User: The site on the regulatory protein RecX is a mostly helical surface where leucines, alanines and two aromatic rings lie beside charged side chains. How does a binder cover the greasy parts while accommodating the polar groups among them? I am starting from a 72-residue minibinder.

Target: MPRVVPDDVAAAKAAALRLLAVRARTAQELERRLVRRGFSPAVAAEVLAWCQSLGYVNDELFAEDWIRNRTGSRPSGRRRIEHELREKGIHPELARRKLDELLSDEDEQARCLELARQQYARLSRLPPEVRWRRLSGFLLRRGFSPEAVHRALAQVDSGYESH

Starting binder: MRDARAREFVERIAERLYKEAKENGLTVEDAVRYFIEEYPEDDDDGGFNPRRFAILIHLFLFSMEERESRAD

The predicted pose of the binder on its target:
């Protein structure tokens, strides 16, 4: 493999474009990958700014797409999506703002209920207290709030709250 | 891109933009910016993403510039 010249801005730009051609990336990921390829931190920062100026890197759009992709047929709860965005290098304040904008409490409750109904059918052969324990654990692990989980359990099984 | 037709389409656009840039004294970057402006990013209703398409064109234009600088 040819060795990179750490301060070769043109080579770093080409490397960035090749990385972005595969998929969208956050500012943190792109910068880290350029440094790992052997480019200097200064060149990586310069090329990142260049990509941002062209709209090729945009953490706000990345977060928006990520949230939309996680609220489909097998949804994740807000807490899990927020954790995932942080792992991708999205600033926590930006992640919270986009989640508040795109995922209302009512949307989260509705998605939690839908997933609970799907899973409840698969657990119907179990004793009630086992069902509720496994279902609540599953929904919490998917990142739904305790309040959303509680409401979903109450709606899925009318006997839930009587215990 | 995996589709041979899609690759050829990107290459034709890139070659046209390269010629236009050189004829008008524009940089490759300026040509890409004008391309993005001509195809403004609309909603995702059709799946067309002008930014991703521009990245592929820009990458191809970069390779064209490198080949010309080595030809001398």
């Amino acid at each position: 493999m040819p060795r990179v010249v750490p301060d070769d801005v043109a080579a770093a730009k080409a490397a960035a474009l090749r990385l972005l051609a595969v998929r969208a990336r956050t500012a943190q990921e792109l910068e880290r990958r350029l440094v790992r390829r052997g480019f200097s931190p200064a060149v990586a920062a310069e090329v990142l700014a260049w990509c941002q100026s062209l709209g090729y890197v945009n953490d706000e759009l990345f977060a928006e797409d990520w949230i939309r992709n996680r609220t489909g047929s097998r949804p994740s709860g807000r807490r899990r999506i927020e954790h995932e965005l942080r792992e991708k290098g999205i600033h926590p304040e930006l992640a919270r703002r986009k989640l508040d904008e795109l995922l209302s409490d009512e949307d989260e409750q509705a998605r939690c209920l839908e997933l609970a109904r799907q899973q409840y059918a698969r657990l119907s052969r179990l004793p009630p207290e086992v069902r509720w324990r496994r279902l609540s654990g599953f929904l919490l692990r998917r990142g739904f709030s305790p309040e959303a989980v509680h409401r979903a359990l109450a709606q899925v099984d009318s006997g839930y709250e009587s215990h | 891109m995996r589709d041979a037709r899609a690759r050829e389409f990107v290459e034709r656009i890139a070659e046209r933009l390269y010629k236009e840039a050189k004829e008008n004294g524009l940089t490759v970057e300026d040509a890409v910016r004008y391309f993005i402006e001509e195809y403004p990013e609309d909603d995702d209703d059709g799946g067309f993403n002008p930014r991703r398409f521009a990245i592929l064109i820009h990458l191809f234009l970069f390779s064209m510039e490198e080949r010309e600088s080595r030809a001398d």

Expert: It uses its second and third helices. From helix 2, binder E29 and R33 hydrogen-bond to target W50 and S53, respectively. From helix 3, binder R51 and R52 bond to the target backbone, while I55, H58, L59 and F62 cover the patch around target L17 and Y56. All structures and effects on binding here are computational judgments from a model's assessment of the interface, not measurements.

User: What does R51→K do in the first trial?

Expert: Predicted binding is about unchanged, so the starting design remains the parent, the best so far on which each trial builds. Lysine still rests against target G55 but loses arginine's hydrogen bond to that backbone, and binder F62 loses contact with target W50. Neither interaction appears essential.

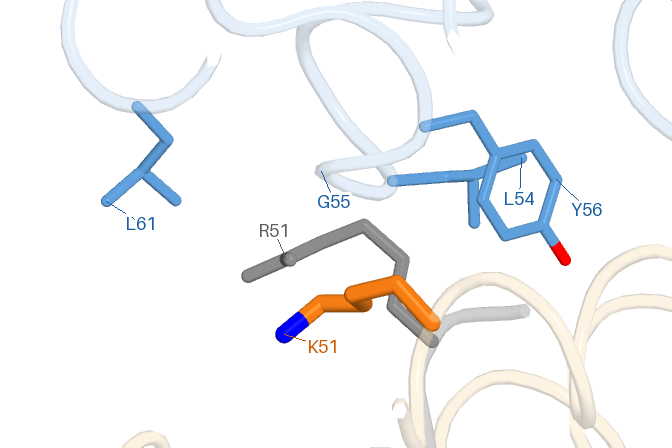
Binder R51→K near target G55 and Y56, with the old side chain gray, the new one orange and target residues blue. Here and below, any dashes link polar atoms that lie close in one sampled model; the discussion ignores those that don't recur across predictions.

User: What about R33→T with L56→N?

Expert: The pair ranks worse and is dropped. In the parent, binder R33 bonds to target S53 and leans on L54, while binder L56 touches target A21. Threonine may be too short and asparagine too polar to replace them, but the variant has no reliable placement to check this against.

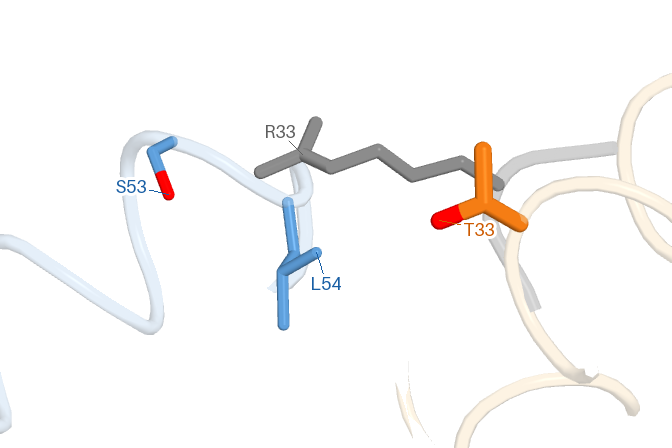
Binder R33→T beside target S53 and L54.

User: And R51→I?

Expert: Computed binding goes up, making this the new parent. Isoleucine gives up the contacts with target G55 and lies against Y56 instead. A branched hydrocarbon on that ring seems more useful than a flexible, charged arginine or lysine beside the loop.

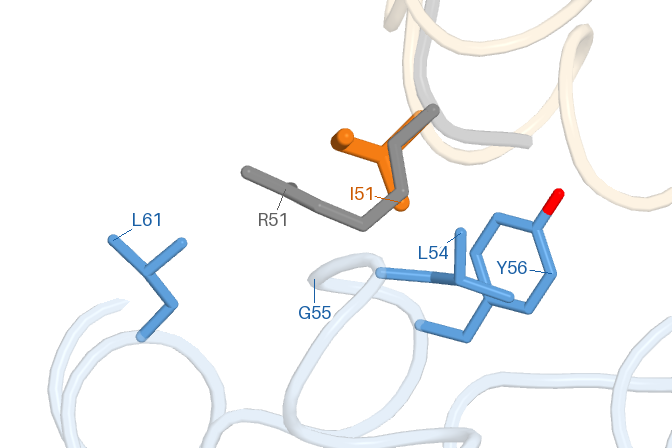
Binder R51→I near target L54, G55, Y56 and L61.

User: How do A6→M and V32→I fare together?

Expert: The calculation favors them, and both carry forward. Binder position 6, in helix 1, has no lasting target contact with either side chain, and position 32, in helix 2, only grazes target Y56 before and after. The contacts do not explain the gain, though larger side chains might fill out the binder's own core.

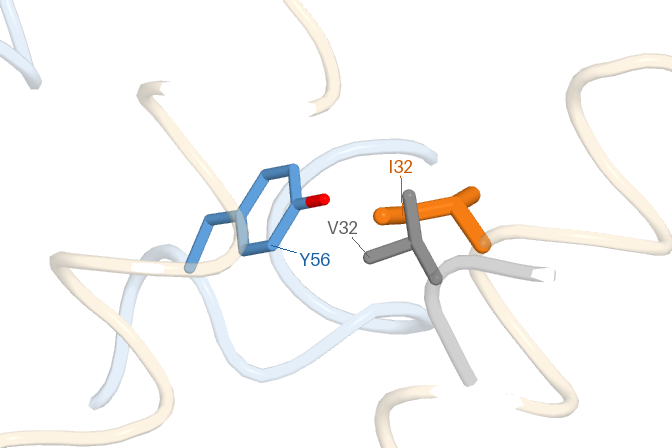
Binder V32→I beside target Y56.

User: What happens with D42→E, R52→E and A54→M?

Expert: Predicted binding is reduced, so the parent stays. Binder R52 hydrogen-bonds to the backbone of target L20, A21 and V22, whereas glutamate, which cannot donate to carbonyl oxygens, makes no stable contact. That is the likeliest cause, since binder loop position 42 stays off the interface and position 54 still only brushes target Y56.

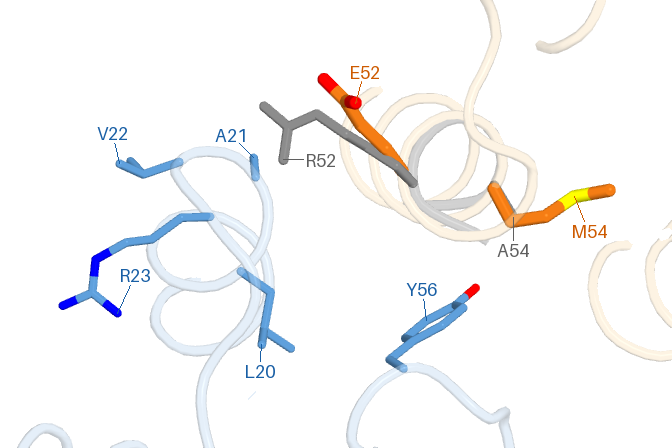
Binder R52→E and A54→M with target L20, A21, V22 and Y56.

User: Suppose the mutations are A54→N, I55→K and L59→K.

Expert: Computed binding goes down sharply, and they are discarded. Binder I55 normally covers target L20, A21 and Y56, binder L59 meets target L17 and R18, and binder A54 skims Y56. The variant cannot be placed with confidence. Burying two charges on a greasy patch beside an arginine is plausibly costly, although no mutation is isolated.

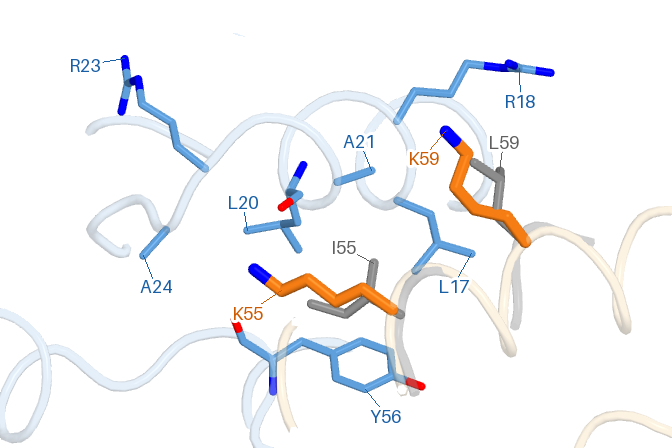
Binder I55→K and L59→K overlaid on the parent's pose, near target L17, R18, L20, A21 and Y56.

User: What does F62→V do?

Expert: It ranks better and joins the parent. The phenylalanine in helix 3 lies against target K13, A14 and L17, while valine only just reaches L17. Less contact does not itself explain a gain. Perhaps the bulky ring hinders the seating of the rest of the helix.

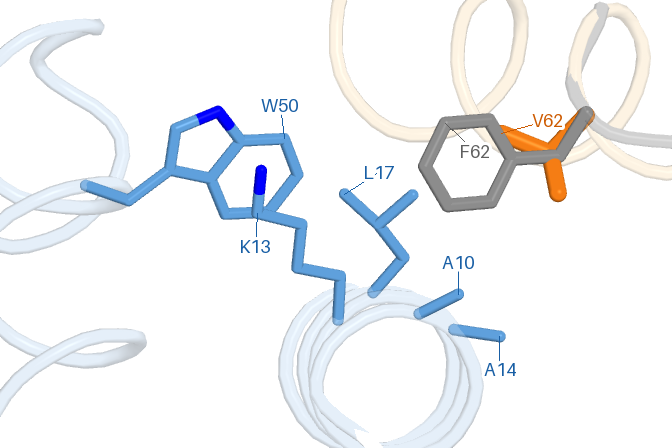
Binder F62→V near target K13, A14 and L17.

User: How about G47→D, P50→A and L59→I?

Expert: This trial is strongly disfavored, with no dependable bound arrangement, and nothing is kept. Only binder L59 has steady target contacts beforehand, with L17 and R18. Isoleucine branches closer to the backbone and could fit differently, while replacing the loop glycine or the proline early in helix 3 could alter the binder's shape. The trial cannot separate these possibilities.

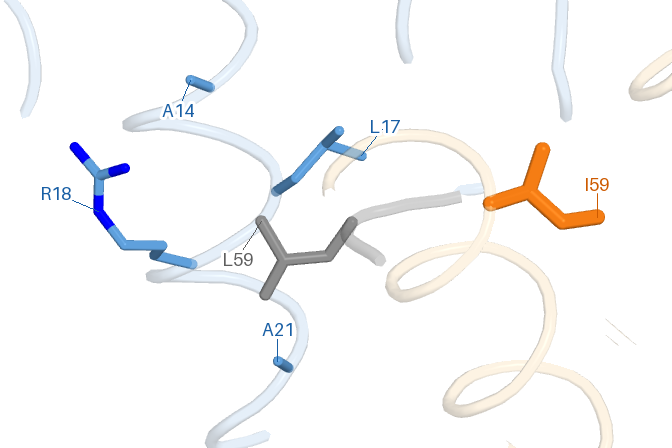
Binder L59→I overlaid on the parent's pose, beside target L17 and R18.

User: And E29→L, I55→G and V62→K?

Expert: They rank far worse, leaving the parent in place. Leucine cannot make binder E29's hydrogen bond to target W50, glycine removes the side chain covering target L20, A21 and Y56, and lysine brings charge near target L17. Any of these could matter, but they are inferences because the variant's position is uncertain.

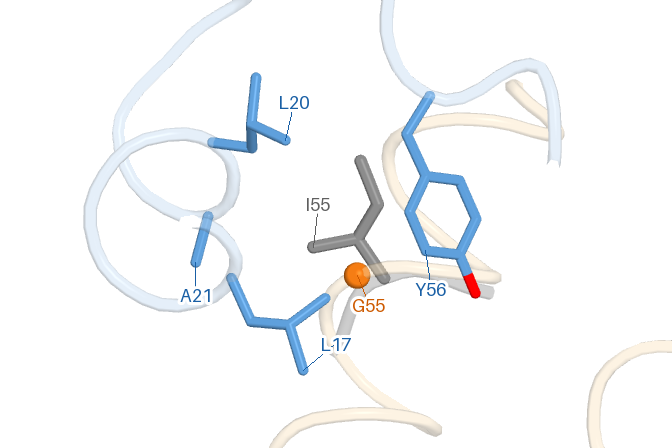
Binder I55→G overlaid on the parent's pose, with target L17, L20, A21 and Y56.

User: What comes of R52→L, I55→W and L59→E?

Expert: Predicted binding is greatly reduced, and the set is dropped. No trustworthy complex emerges. Judging from the parent, leucine forfeits binder R52's bonds to the backbone of target A21 and V22, tryptophan may overfill the space of binder I55, and glutamate puts a charge against target L17.

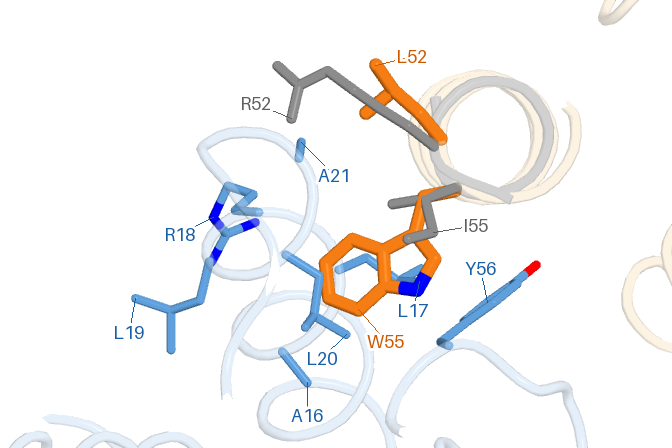
Binder R52→L and I55→W overlaid on the parent's pose, near target L20, A21 and Y56.

User: What about R2→T, V10→A and G47→D?

Expert: Predicted binding is improved, and all three enter the parent. Binder positions 2 and 47 are in loops and 10 is in helix 1, and none holds a target contact before or after. Elsewhere, binder I55 gains contact with target L17, while binder L56 leaves target A21. This suggests a small change in seating that cannot be assigned to one mutation.

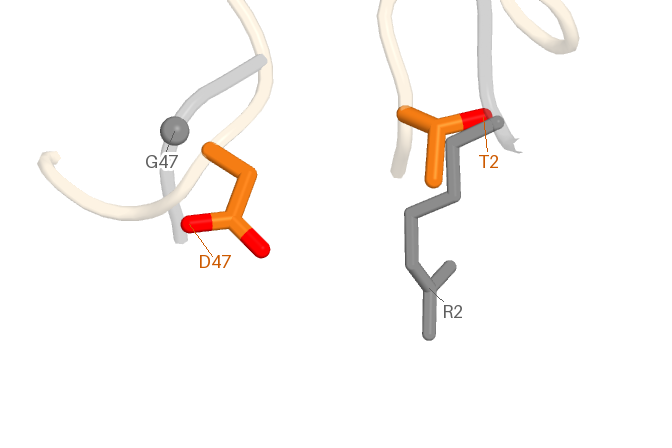
Binder R2→T and G47→D, with no target residue near enough to show.

User: How does the design respond to R7→Y, E29→D and L59→F?

Expert: Computed binding falls steeply, so the parent is retained. There, binder R7 in helix 1 grazes target A21, binder E29 bonds to and rests on target W50, and binder L59 sits against target L17 and R18. Aspartate may fall short of the tryptophan, and phenylalanine may crowd the target helix, but no reliable pose confirms either idea.

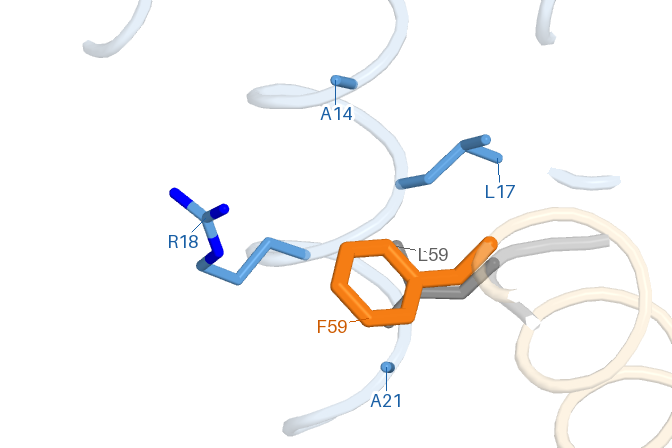
Binder L59→F near target A14, L17, R18 and A21.

User: And L59→I with R67→A and D72→Q?

Expert: The ranking is about level, and they are not adopted. Isoleucine keeps the contact with target L17 but loses R18, while binder positions 67 and 72, near the chain's end, stay off the interface. Since L59→I is tolerated here and G47→D is already in the parent, their earlier poor result may reflect P50→A or that particular combination.

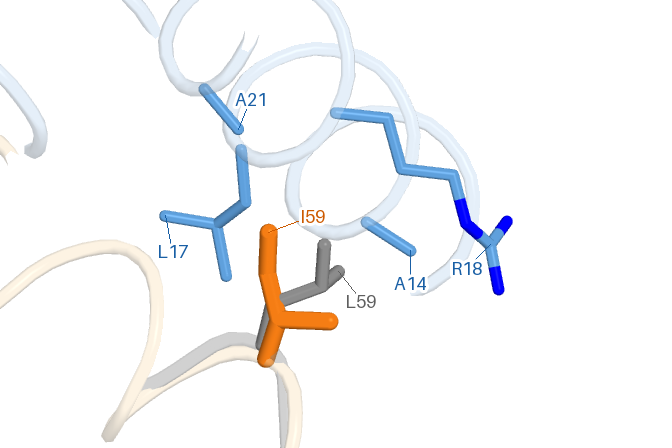
Binder L59→I beside target L17 and R18.

User: What does R7→Y do alone?

Expert: Computed binding holds roughly steady, and the parent keeps its arginine. Tyrosine loses the faint touch on target A21 at no evident cost. That points to E29→D, L59→F or both as the likelier trouble in the earlier trio.

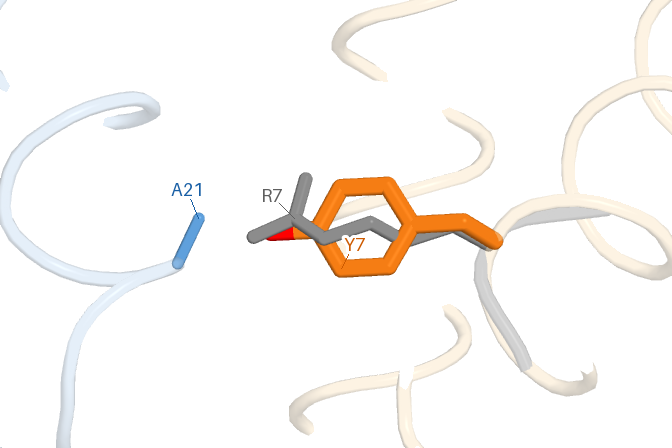
Binder R7→Y near target A21.

User: What about H58→Q?

Expert: The calculation strongly disfavors it, so histidine stays. Binder H58 nestles among target L17, W50 and Y56 and hydrogen-bonds to Y56. With glutamine, no convincing bound pose appears. Glutamine can also form hydrogen bonds, so the flat ring probably matters, both for filling the space and for aiming the bond.

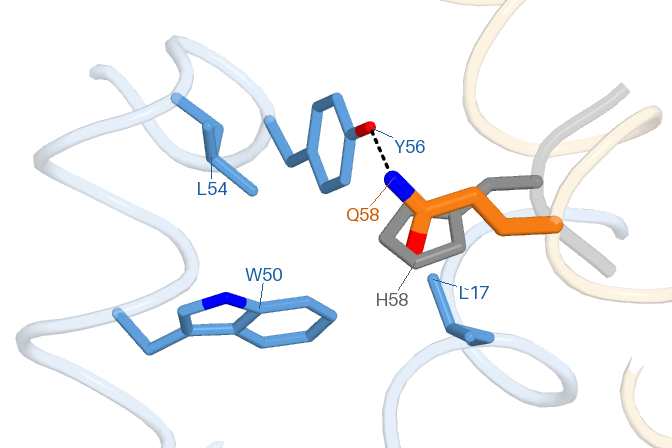
Binder H58→Q among target L17, W50, L54 and Y56.

User: And Y18→L with F60→N?

Expert: The pair ranks far worse and is not kept. Neither binder Y18 in helix 1 nor F60 in helix 3 steadily touches the target, and the variant's placement is unresolved, so contacts offer no explanation. Removing two aromatic rings may disturb the fold that supports the binding helices.

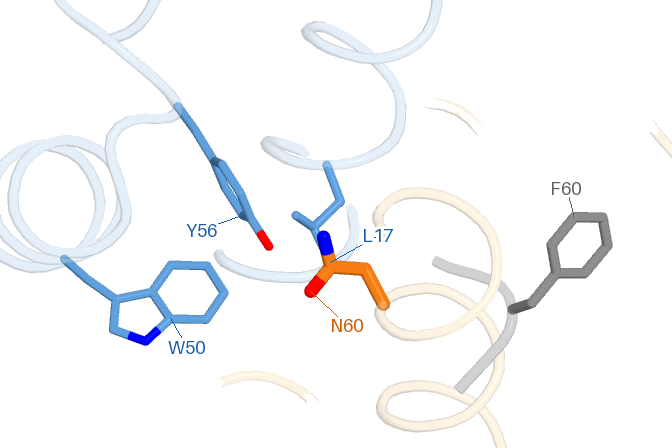
Binder F60→N overlaid on the parent's pose, with target L17, W50 and Y56.

User: Which design is best overall?

Expert: It carries R2→T, A6→M, V10→A, V32→I, G47→D, R51→I and F62→V. It ranks far better than the start, and its interface is predicted with confidence.

Final binder: MTDARMREFAERIAERLYKEAKENGLTVEDAIRYFIEEYPEDDDDGDFNPIRFAILIHLFLVSMEERESRAD

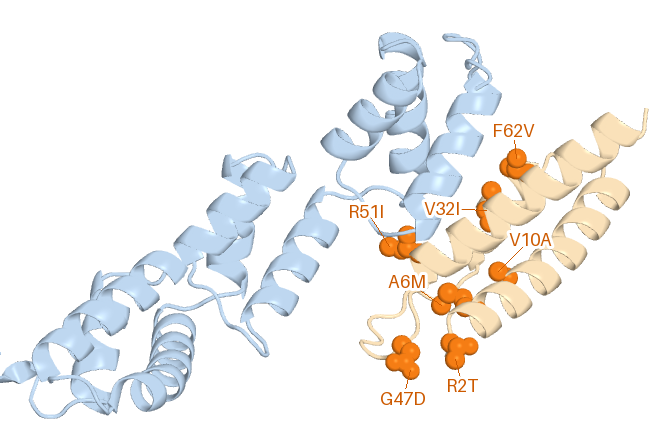
The final complex, with the target pale blue, the binder pale orange and side chains that differ from the start as orange spheres.

User: What does this target want from a binder?

Expert: The predictions favor medium-sized hydrophobic side chains over its greasy patch. Binder I36 and I51 meet target Y56, binder I55 spans target L17, L20, A21 and Y56, and leucine or isoleucine at binder position 59 covers target L17. Single mutations give the clearest support for histidine at binder position 58, isoleucine over a positive charge at 51, and valine over phenylalanine at 62.

Around that center, the favored designs keep hydrogen bonds from binder E29 to target W50, binder R33 to target S53, and binder R52 to the backbone of target A21. On the less direct evidence of combined mutations, the predictions argue against shortening or removing those polar side chains, putting charges or bulky rings at binder positions 55 and 59, or stripping 55 to glycine. They also suggest caution with binder Y18, P50 and F60, which may support the interface from behind.